Designing a minibinder against Mini-ribonuclease 3

The starting design is an 83-residue helical minibinder that rests its second and third helices against Mini-ribonuclease 3 from Eubacteriales. All structures and outcomes here are computed, not measured, so each ranking reflects how a variant's interface fares in prediction.

Target sequence: MLADLFDTPLSPTHAAQFSPLALAFIGDAVYELLARGQVLAGGSAPVGKLHHRTVGFVRADAQAQAAHVLLPLLDEAEIAVLRRGRNANTAHVAKHADPIDYRYATGLEALFGYLYLTGRTDRLRQLFALIIKEKEAAAGTT

Starting design: MSEEEELDYEIERYREYLREVEKREASEEQVKELRRLTKALKKRLEEAYENGKEGLYEKLYRFLEELDEVIFDKRVELGRQRQ

Structure prediction before any mutation:
Amino acid sequence: MLADLFDTPLSPTHAAQFSPLALAFIGDAVYELLARGQVLAGGSAPVGKLHHRTVGFVRADAQAQAAHVLLPLLDEAEIAVLRRGRNANTAHVAKHADPIDYRYATGLEALFGYLYLTGRTDRLRQLFALIIKEKEAAAGTT
Amino acid sequence: MSEEEELDYEIERYREYLREVEKREASEEQVKELRRLTKALKKRLEEAYENGKEGLYEKLYRFLEELDEVIFDKRVELGRQRQ
């Protein structure tokens, strides 16, 4: 099954051949998986509550904030992927009240998709941990 | 002056400000100031969208793209400074 064969990562060159929207396509699933894993780490709860907590990670404004937090910490290849994803979705978001957030959410998902496809799982974990840390710091600030 | 003409004048003043900002080394204070402007303009964009004012919406969105590109580059520059 091809879906369970991502144990052979793509080169950065091959991964870059995907469109930014295709990278965001797989990145959406990657980010959701990480978010759900984090939600479950917080303990057992009714499934409806788990879904509600997951929305707090995956909704566009939360992903946009995560992208802003990560951006100064990214290397050149990562910056390029995030920028490409942010810039790819302009036509689809122009009819929203806050199109900039949706663009950044796409950029973040493209970045996570790129890192997944290139086998950078330690980097994915590192970046997601920074997002969690910032999210917890914001929740504790008065 | 029409609402759109007033916005054109206002945007040109903001562009002048952005040109000065781009000449300076990135700082956290600078990014915070740019983000405050973004927040204010996003509120106006939302109002234009809700009220069906397509001309205002288009002008605000295009300038928000310009502003966001400056902020993006400033955040990248800050990361390089902190290394």
């Amino acid at each position: 099954m091809l879906a369970d064969l991502f144990d052979t990562p793509l080169s950065p060159t091959h991964a870059a051949q995907f469109s930014p929207l295709a990278l965001a396509f797989i990145g959406d699933a990657v980010y959701e998986l990480l978010a759900r894993g984090q939600v479950l780490a917080g303990g057992s709860a009714p499934v409806g509550k788990l879904h509600h907590r997951t929305v707090g990670f995956v909704r566009a404004d939360a992903q946009a904030q995560a992208a802003h937090v990560l951006l100064p910490l990214l290397d050149e290849a990562e910056i390029a992927v995030l920028r490409r994803g942010r810039n790819a979705n302009t036509a689809h978001v122009a009819k929203h009240a806050d199109p900039i957030d949706y663009r950044y959410a796409t950029g973040l998902e493209a970045l996570f998709g790129y890192l997944y496809l290139t086998g950078r799982t330690d980097r994915l974990r590192q970046l997601f941990a920074l997002i969690i840390k910032e999210k917890e710091a914001a929740a504790g600030t008065t | 002056m029409s609402e759109e003409e007033e916005l054109d004048y206002e945007i040109e003043r903001y562009r002048e400000y952005l040109r000065e900002v781009e000449k300076r080394e990135a700082s956290e204070e600078q990014v915070k100031e740019l983000r405050r402007l973004t927040k204010a303009l996003k509120k106006r964009l939302e109002e234009a969208y809700e009220n069906g004012k397509e001309g205002l919406y288009e002008k605000l969105y295009r300038f928000l793209e310009e502003l966001d590109e400056v902020i993006f580059d400033k955040r990248v520059e800050l990361g390089r400074q902190r290394q």

From binder helix 2, K42 forms salt bridges with target D98 and D101, while L45 lies against target P99. From helix 3, F72 sits among target L71, I79, L82, R83, R86 and Y104. Nearby, the binder's acidic D68, E69 and D73 face target R83 and R86, and its R75 meets target H68 and L71. Each variant is built on the best design so far, called the template.

1. What happens with Y61Q+D68Y, both in helix 3? Result: the variant ranks far worse, and the starting design remains the template. Binder Y61 rests on target P99, whereas glutamine only grazes P99 and I100. Tyrosine at 68 reaches target H68, I100 and Y104 but gives up the aspartate's salt bridge to R86, and binder F72 also loses contact with that arginine. The missing charge pair may matter, though the substitutions are not tested separately.

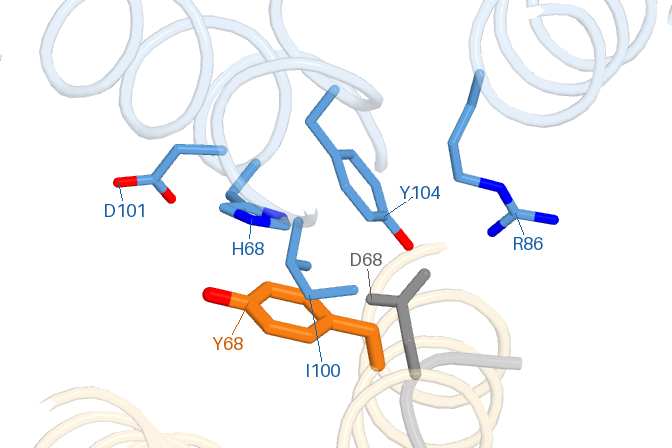
D68Y near target H68, R86, I100 and Y104, with the old side chain gray, the new one orange and target residues blue. In every panel, a dashed line is a polar contact in that particular model; the description keeps to bonds found in a majority of the models.

2. How does E69Y+F72Q+R75L fare, further along helix 3? Result: it ranks far worse and is dropped. Y69 trades salt bridges with target R83 and R86 for a hydrogen bond to N87. Q72 hydrogen-bonds to target R83 and touches Y104, but loses the ring's contacts with L71, I79, L82 and R86. L75 lies against target H68, L71 and P72. A polar amide is probably a poor replacement for phenylalanine in this largely hydrophobic pocket, and the lost charge may add to the cost.

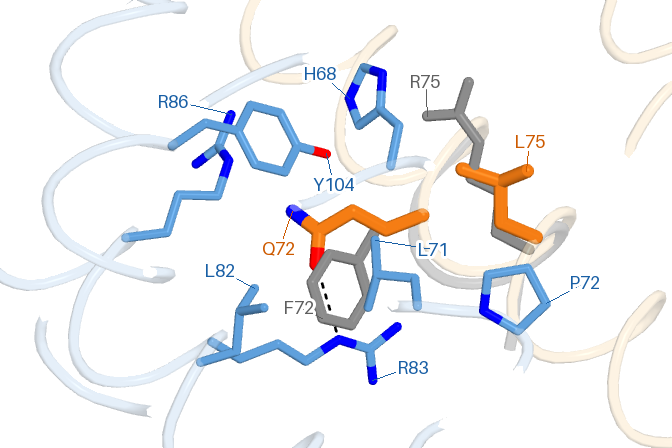
F72Q and R75L with target H68, L71, P72, L82, R83, R86 and Y104.

3. What follows from Y49L+Y57R, in helices 2 and 3? Result: the ranking is about the same, so the template stays. Binder Y49 lies along target K95, H96 and A97 and hydrogen-bonds to the K95 backbone, while leucine touches only A97. At binder position 57, a hydrogen bond moves from the backbone of target H96 to that of A94. This stretch of the target seems to accept different partners.

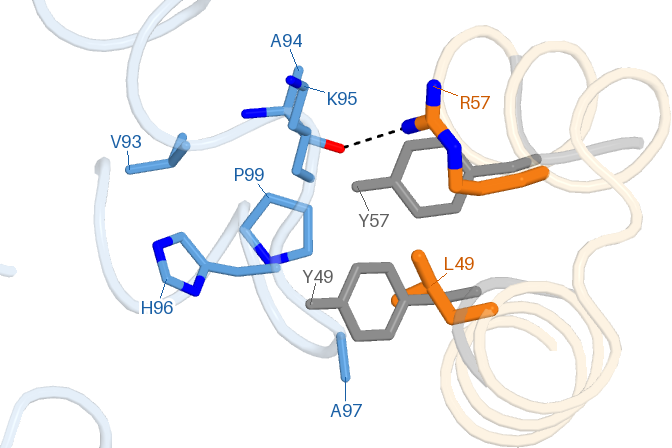
Y49L and Y57R beside target A94, K95, H96 and A97.

4. Where does E65I+R75Y, in helix 3, leave the design? Result: it ranks better and becomes the template. I65 replaces a salt bridge to target R103 with packing against the same residue, whose long side chain offers nonpolar surface. Y75 loses the arginine's hydrogen bond to target H68 but covers P72 as well as H68 and L71. Broader nonpolar contact plausibly explains the gain, though neither substitution can claim it alone.

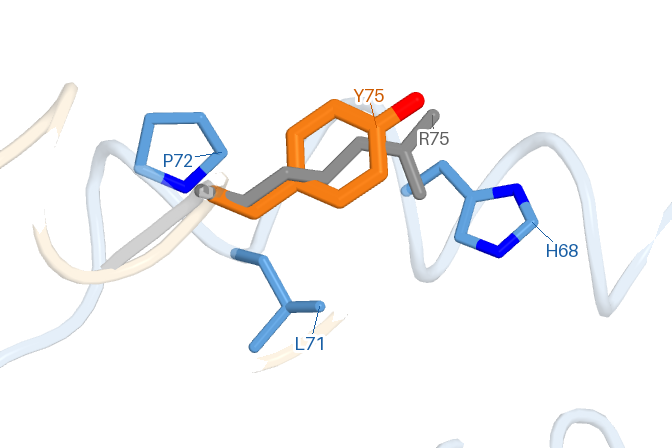
R75Y with target H68, L71 and P72.

5. What does I65W+R80K do in the same helix? Result: the variant ranks worse, and the template is kept. Tryptophan spreads beyond target R103 to R86, N87 and I100, while lysine fails to maintain the salt bridge between binder R80 and target E76. Either the shorter reach of lysine or the bulk of tryptophan could be responsible.

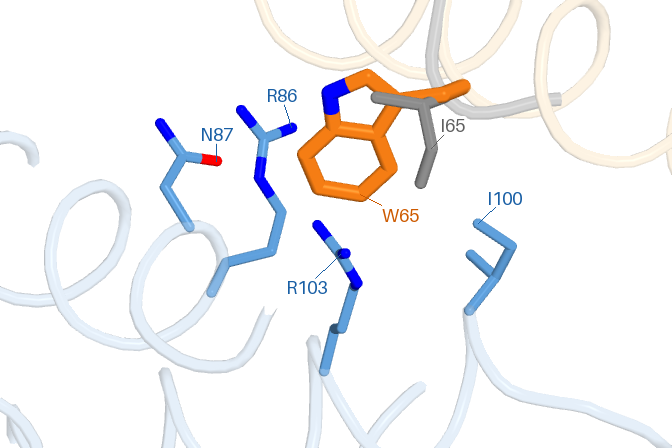
I65W among target R86, N87, I100 and R103.

6. How about R35Y+L64F+V76M, spanning helices 2 and 3? Result: this combination ranks worse and is set aside. Y35 keeps a hydrogen bond to target Q65 but exchanges the one to H68 for packing. F64 extends from target I100 to R103 and Y104, and M76 touches target E76 as well as I79. Meanwhile, binder K42 loses target D98, and binder L45 shifts from target P99 to I100. The larger side chains may be nudging helix 2 out of place.

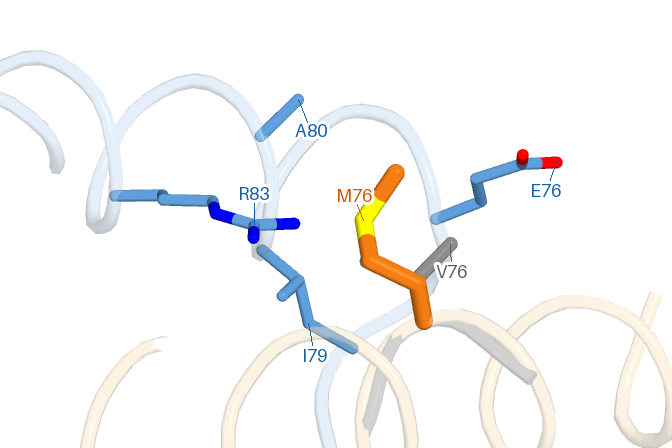
V76M near target E76, I79 and R83, with the old binder laid onto the new pose.

7. What comes of I65W+Y75S+R80L, all in helix 3? Result: it ranks far worse, leaving the template unchanged. W65 touches target R86, I100 and R103, and L80 cannot form the salt bridge to target E76. The small S75 retains target L71 but loses H68 and P72. Since variant 5 has the same tryptophan and also loses that salt bridge, the steeper fall suggests that the ring at 75 matters.

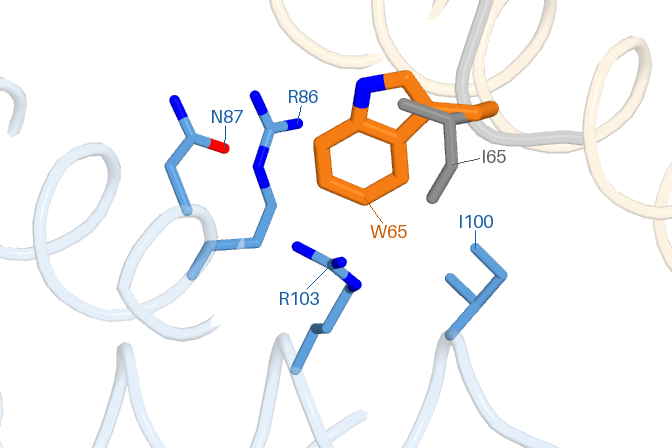
I65W beside target R86, N87, I100 and R103.

8. How does the design respond to E46K+Y49F+Y61L, in helices 2 and 3? Result: it ranks better, and all three substitutions enter the template. Binder position 46 has no lasting target contact before or after, and F49 gives up the tyrosine's contacts with target K95 and H96. L61 keeps target P99 and adds A94. Leucine may fit these small nonpolar residues more neatly than tyrosine, but its contribution is not isolated.

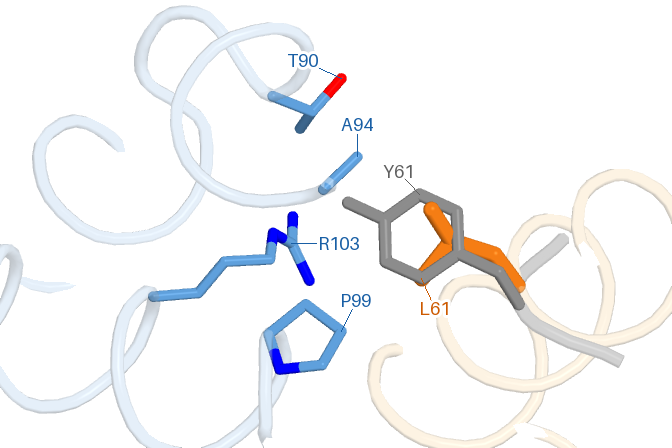
Y61L with target T90, A94, P99 and R103.

9. What is the effect of Y9R+R62N, in helices 1 and 3? Result: the variant ranks about level with the template, which stays. Neither position holds a steady contact with the target in either form. Binder F49 picks up target H96 without evident benefit.

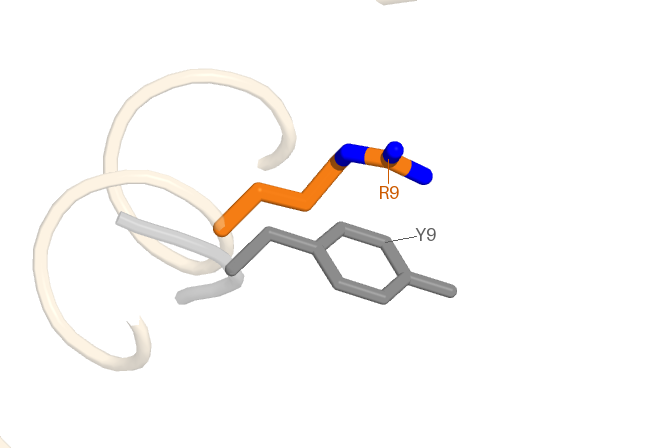
Y9R, with no target residue close enough to be drawn.

10. What about L45Y+L61P, in helices 2 and 3? Result: the pair ranks far worse and is discarded. Both leucines rest on target P99, and neither replacement does. Y45 instead hydrogen-bonds to the backbone of target A94, while P61 touches target V93. Uncovering P99 is a likely cost, and proline, which lacks a backbone amide hydrogen, may also distort helix 3.

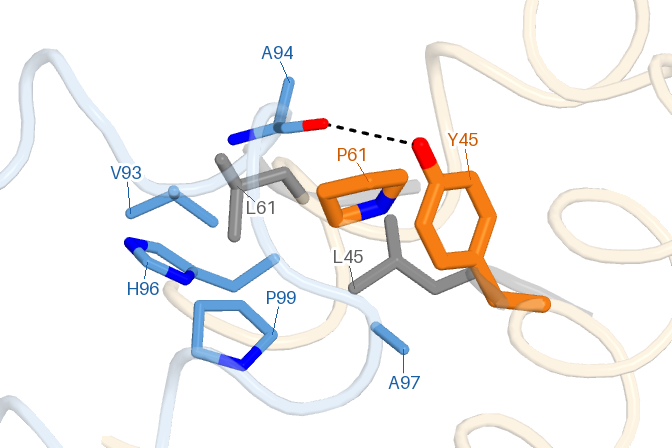
L45Y and L61P near target V93, A94 and P99.

11. How does K42Q+E54D, in helices 2 and 3, compare? Result: there is little change in rank, and the template stands. Q42 loses the salt bridges to target D98 and D101, but lies against D98, P99 and I100 and hydrogen-bonds to the I100 backbone. Binder position 54 stays clear of the target. The charge at 42 appears replaceable when close packing and a hydrogen bond make up for it.

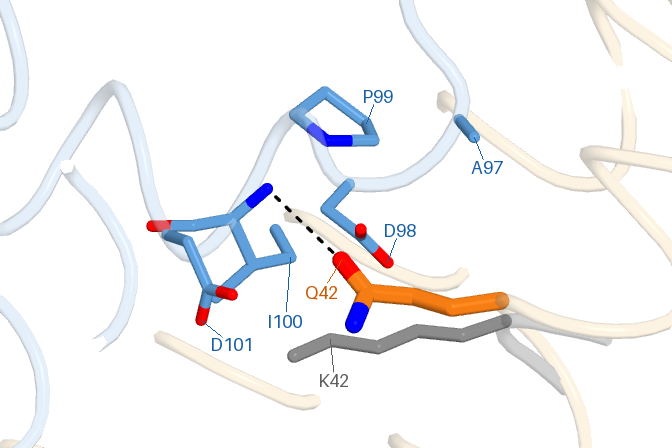
K42Q with target D98, P99, I100 and D101.

12. What happens with R35H+T38F+E54D, mostly in helix 2? Result: this variant ranks far worse and is not kept. H35 loses the hydrogen bond to target Q65. F38 reaches target I100 and D54 pairs with target K95, where their predecessors have no steady contact. However, binder K42 comes off target I100, and binder Y75 off target P72. The new ring may displace useful contacts, compounding the loss at 35.

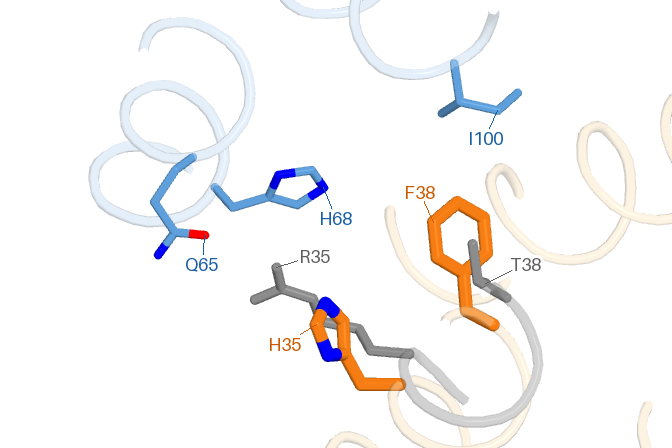
R35H and T38F with target Q65, H68 and I100.

13. Where does T38F+E58D, in helices 2 and 3, land? Result: it ranks worse, so the template holds. F38 again touches target I100, and D58 gains a salt bridge to target K95. Binder K42 loses its packing against target D98 and I100, along with its salt bridge to D98. Binder positions 38 and 42 seem to compete for space.

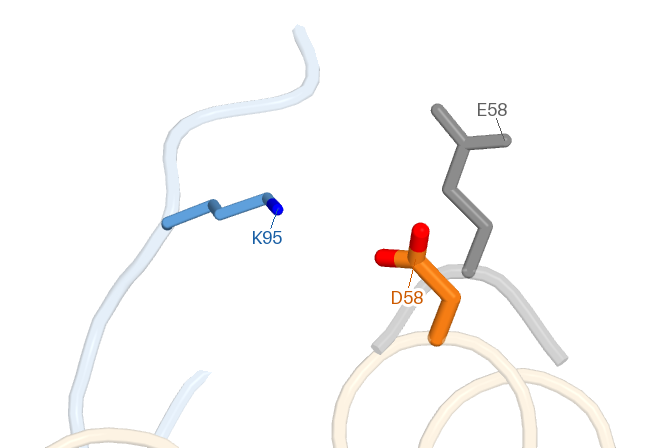
E58D beside target K95.

14. And E6I+T38F, in helices 1 and 2? Result: the design ranks far worse, and neither substitution is retained. Binder position 6 has no steady target contact in either form, making this the clearest look at T38F. Once more the ring settles on target I100 while binder K42 loses target D98 and I100. The repeated pattern suggests that a large side chain at 38 disrupts more than it adds.

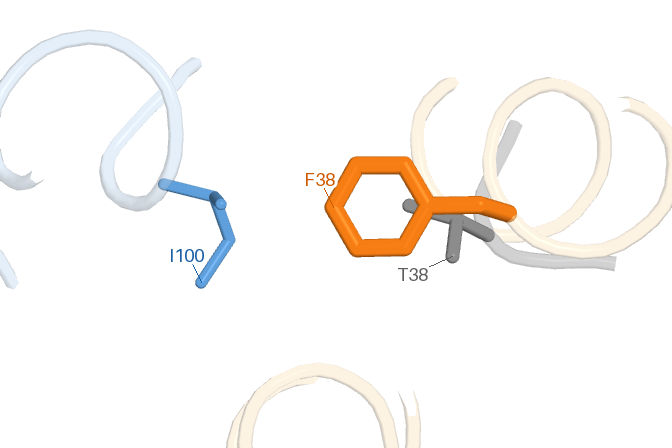
T38F beside target I100.

15. What does E54D+E58D+R62N do, early in helix 3? Result: it ranks worse and is left behind. Both aspartates gain salt bridges to target K95, position 62 stays out of contact, and binder K42 loses its packing against target D98. Because E54D and R62N each appear in a variant of unchanged rank, suspicion falls on E58D or the combination. The contacts do not clearly explain the drop.

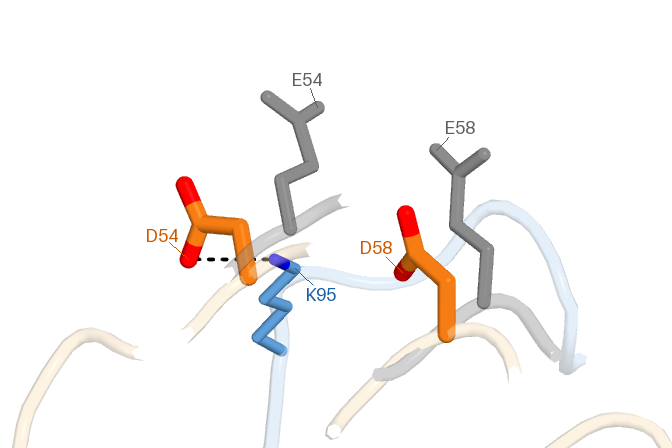
E58D and E54D with target K95.

16. How does Y57M+F72Q fare in helix 3? Result: it ranks far worse than the template, which is retained. M57 loses the tyrosine's packing and backbone hydrogen bond at target A94. Q72 leaves the phenylalanine's pocket and touches only target H68, and the binder adopts a different pose. Together with variant 2, this points to F72 as an anchor, although F72Q is never tested alone.

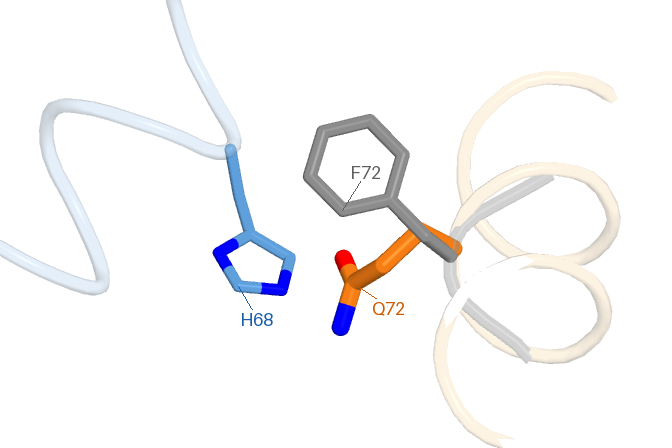
F72Q near target H68, with the old binder laid onto the new pose.

17. What follows from L45A+L61M, in helices 2 and 3? Result: the variant ranks worse and is not adopted. A45 no longer reaches target P99. M61 keeps that proline but exchanges target A94 for I100, and binder I65 loses target R103. As in variant 10, the paired leucines seem to fit this surface better than their replacements.

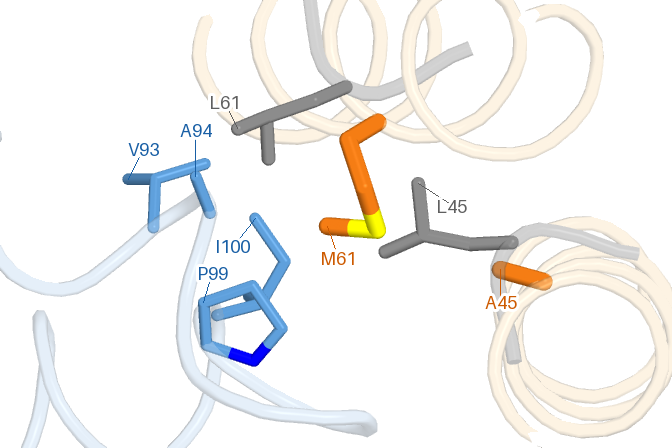
L61M and L45A with target V93, A94, P99 and I100.

The best design overall is variant 8, which carries E46K+Y49F+Y61L+E65I+R75Y relative to the start. It ranks far better than the starting design, and its interface is predicted with confidence.

Final design: MSEEEELDYEIERYREYLREVEKREASEEQVKELRRLTKALKKRLKEAFENGKEGLYEKLLRFLIELDEVIFDKYVELGRQRQ

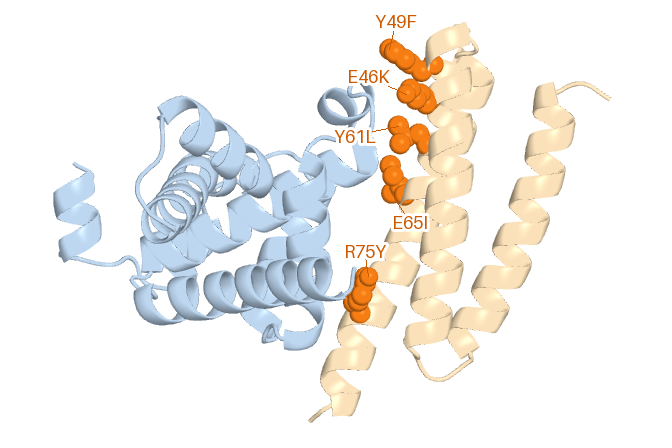
The whole final complex, with the target pale blue, the binder pale orange and side chains that differ from the start as orange spheres.

What does this target want from a binder? The predictions favor aromatic side chains on helix 3: phenylalanine at 72 in the pocket around target L71, I79, L82 and Y104, and tyrosine at 75 across target H68, L71 and P72. They also favor medium-sized aliphatic residues, with leucines at 45 and 61 around target P99, leucine at 64 on target I100, isoleucine at 65 against target R103 and valine at 76 on target I79.

Around that core, the best-ranked design keeps acids at 68, 69 and 73 facing target R83 and R86, and arginines at 35 and 80 reaching target Q65 and E76. Binder position 42 accepts lysine or glutamine, either lying against target D98 and I100. Since substitutions always come in groups, these preferences remain inferences.

The predictions disfavor glutamine at 72, small residues at 45 or 75, proline within helix 3, and added bulk at 38, 64 or 65. New salt bridges to target K95 bring no predicted benefit, and extra contacts tend not to pay when they pull binder K42 away from its partners.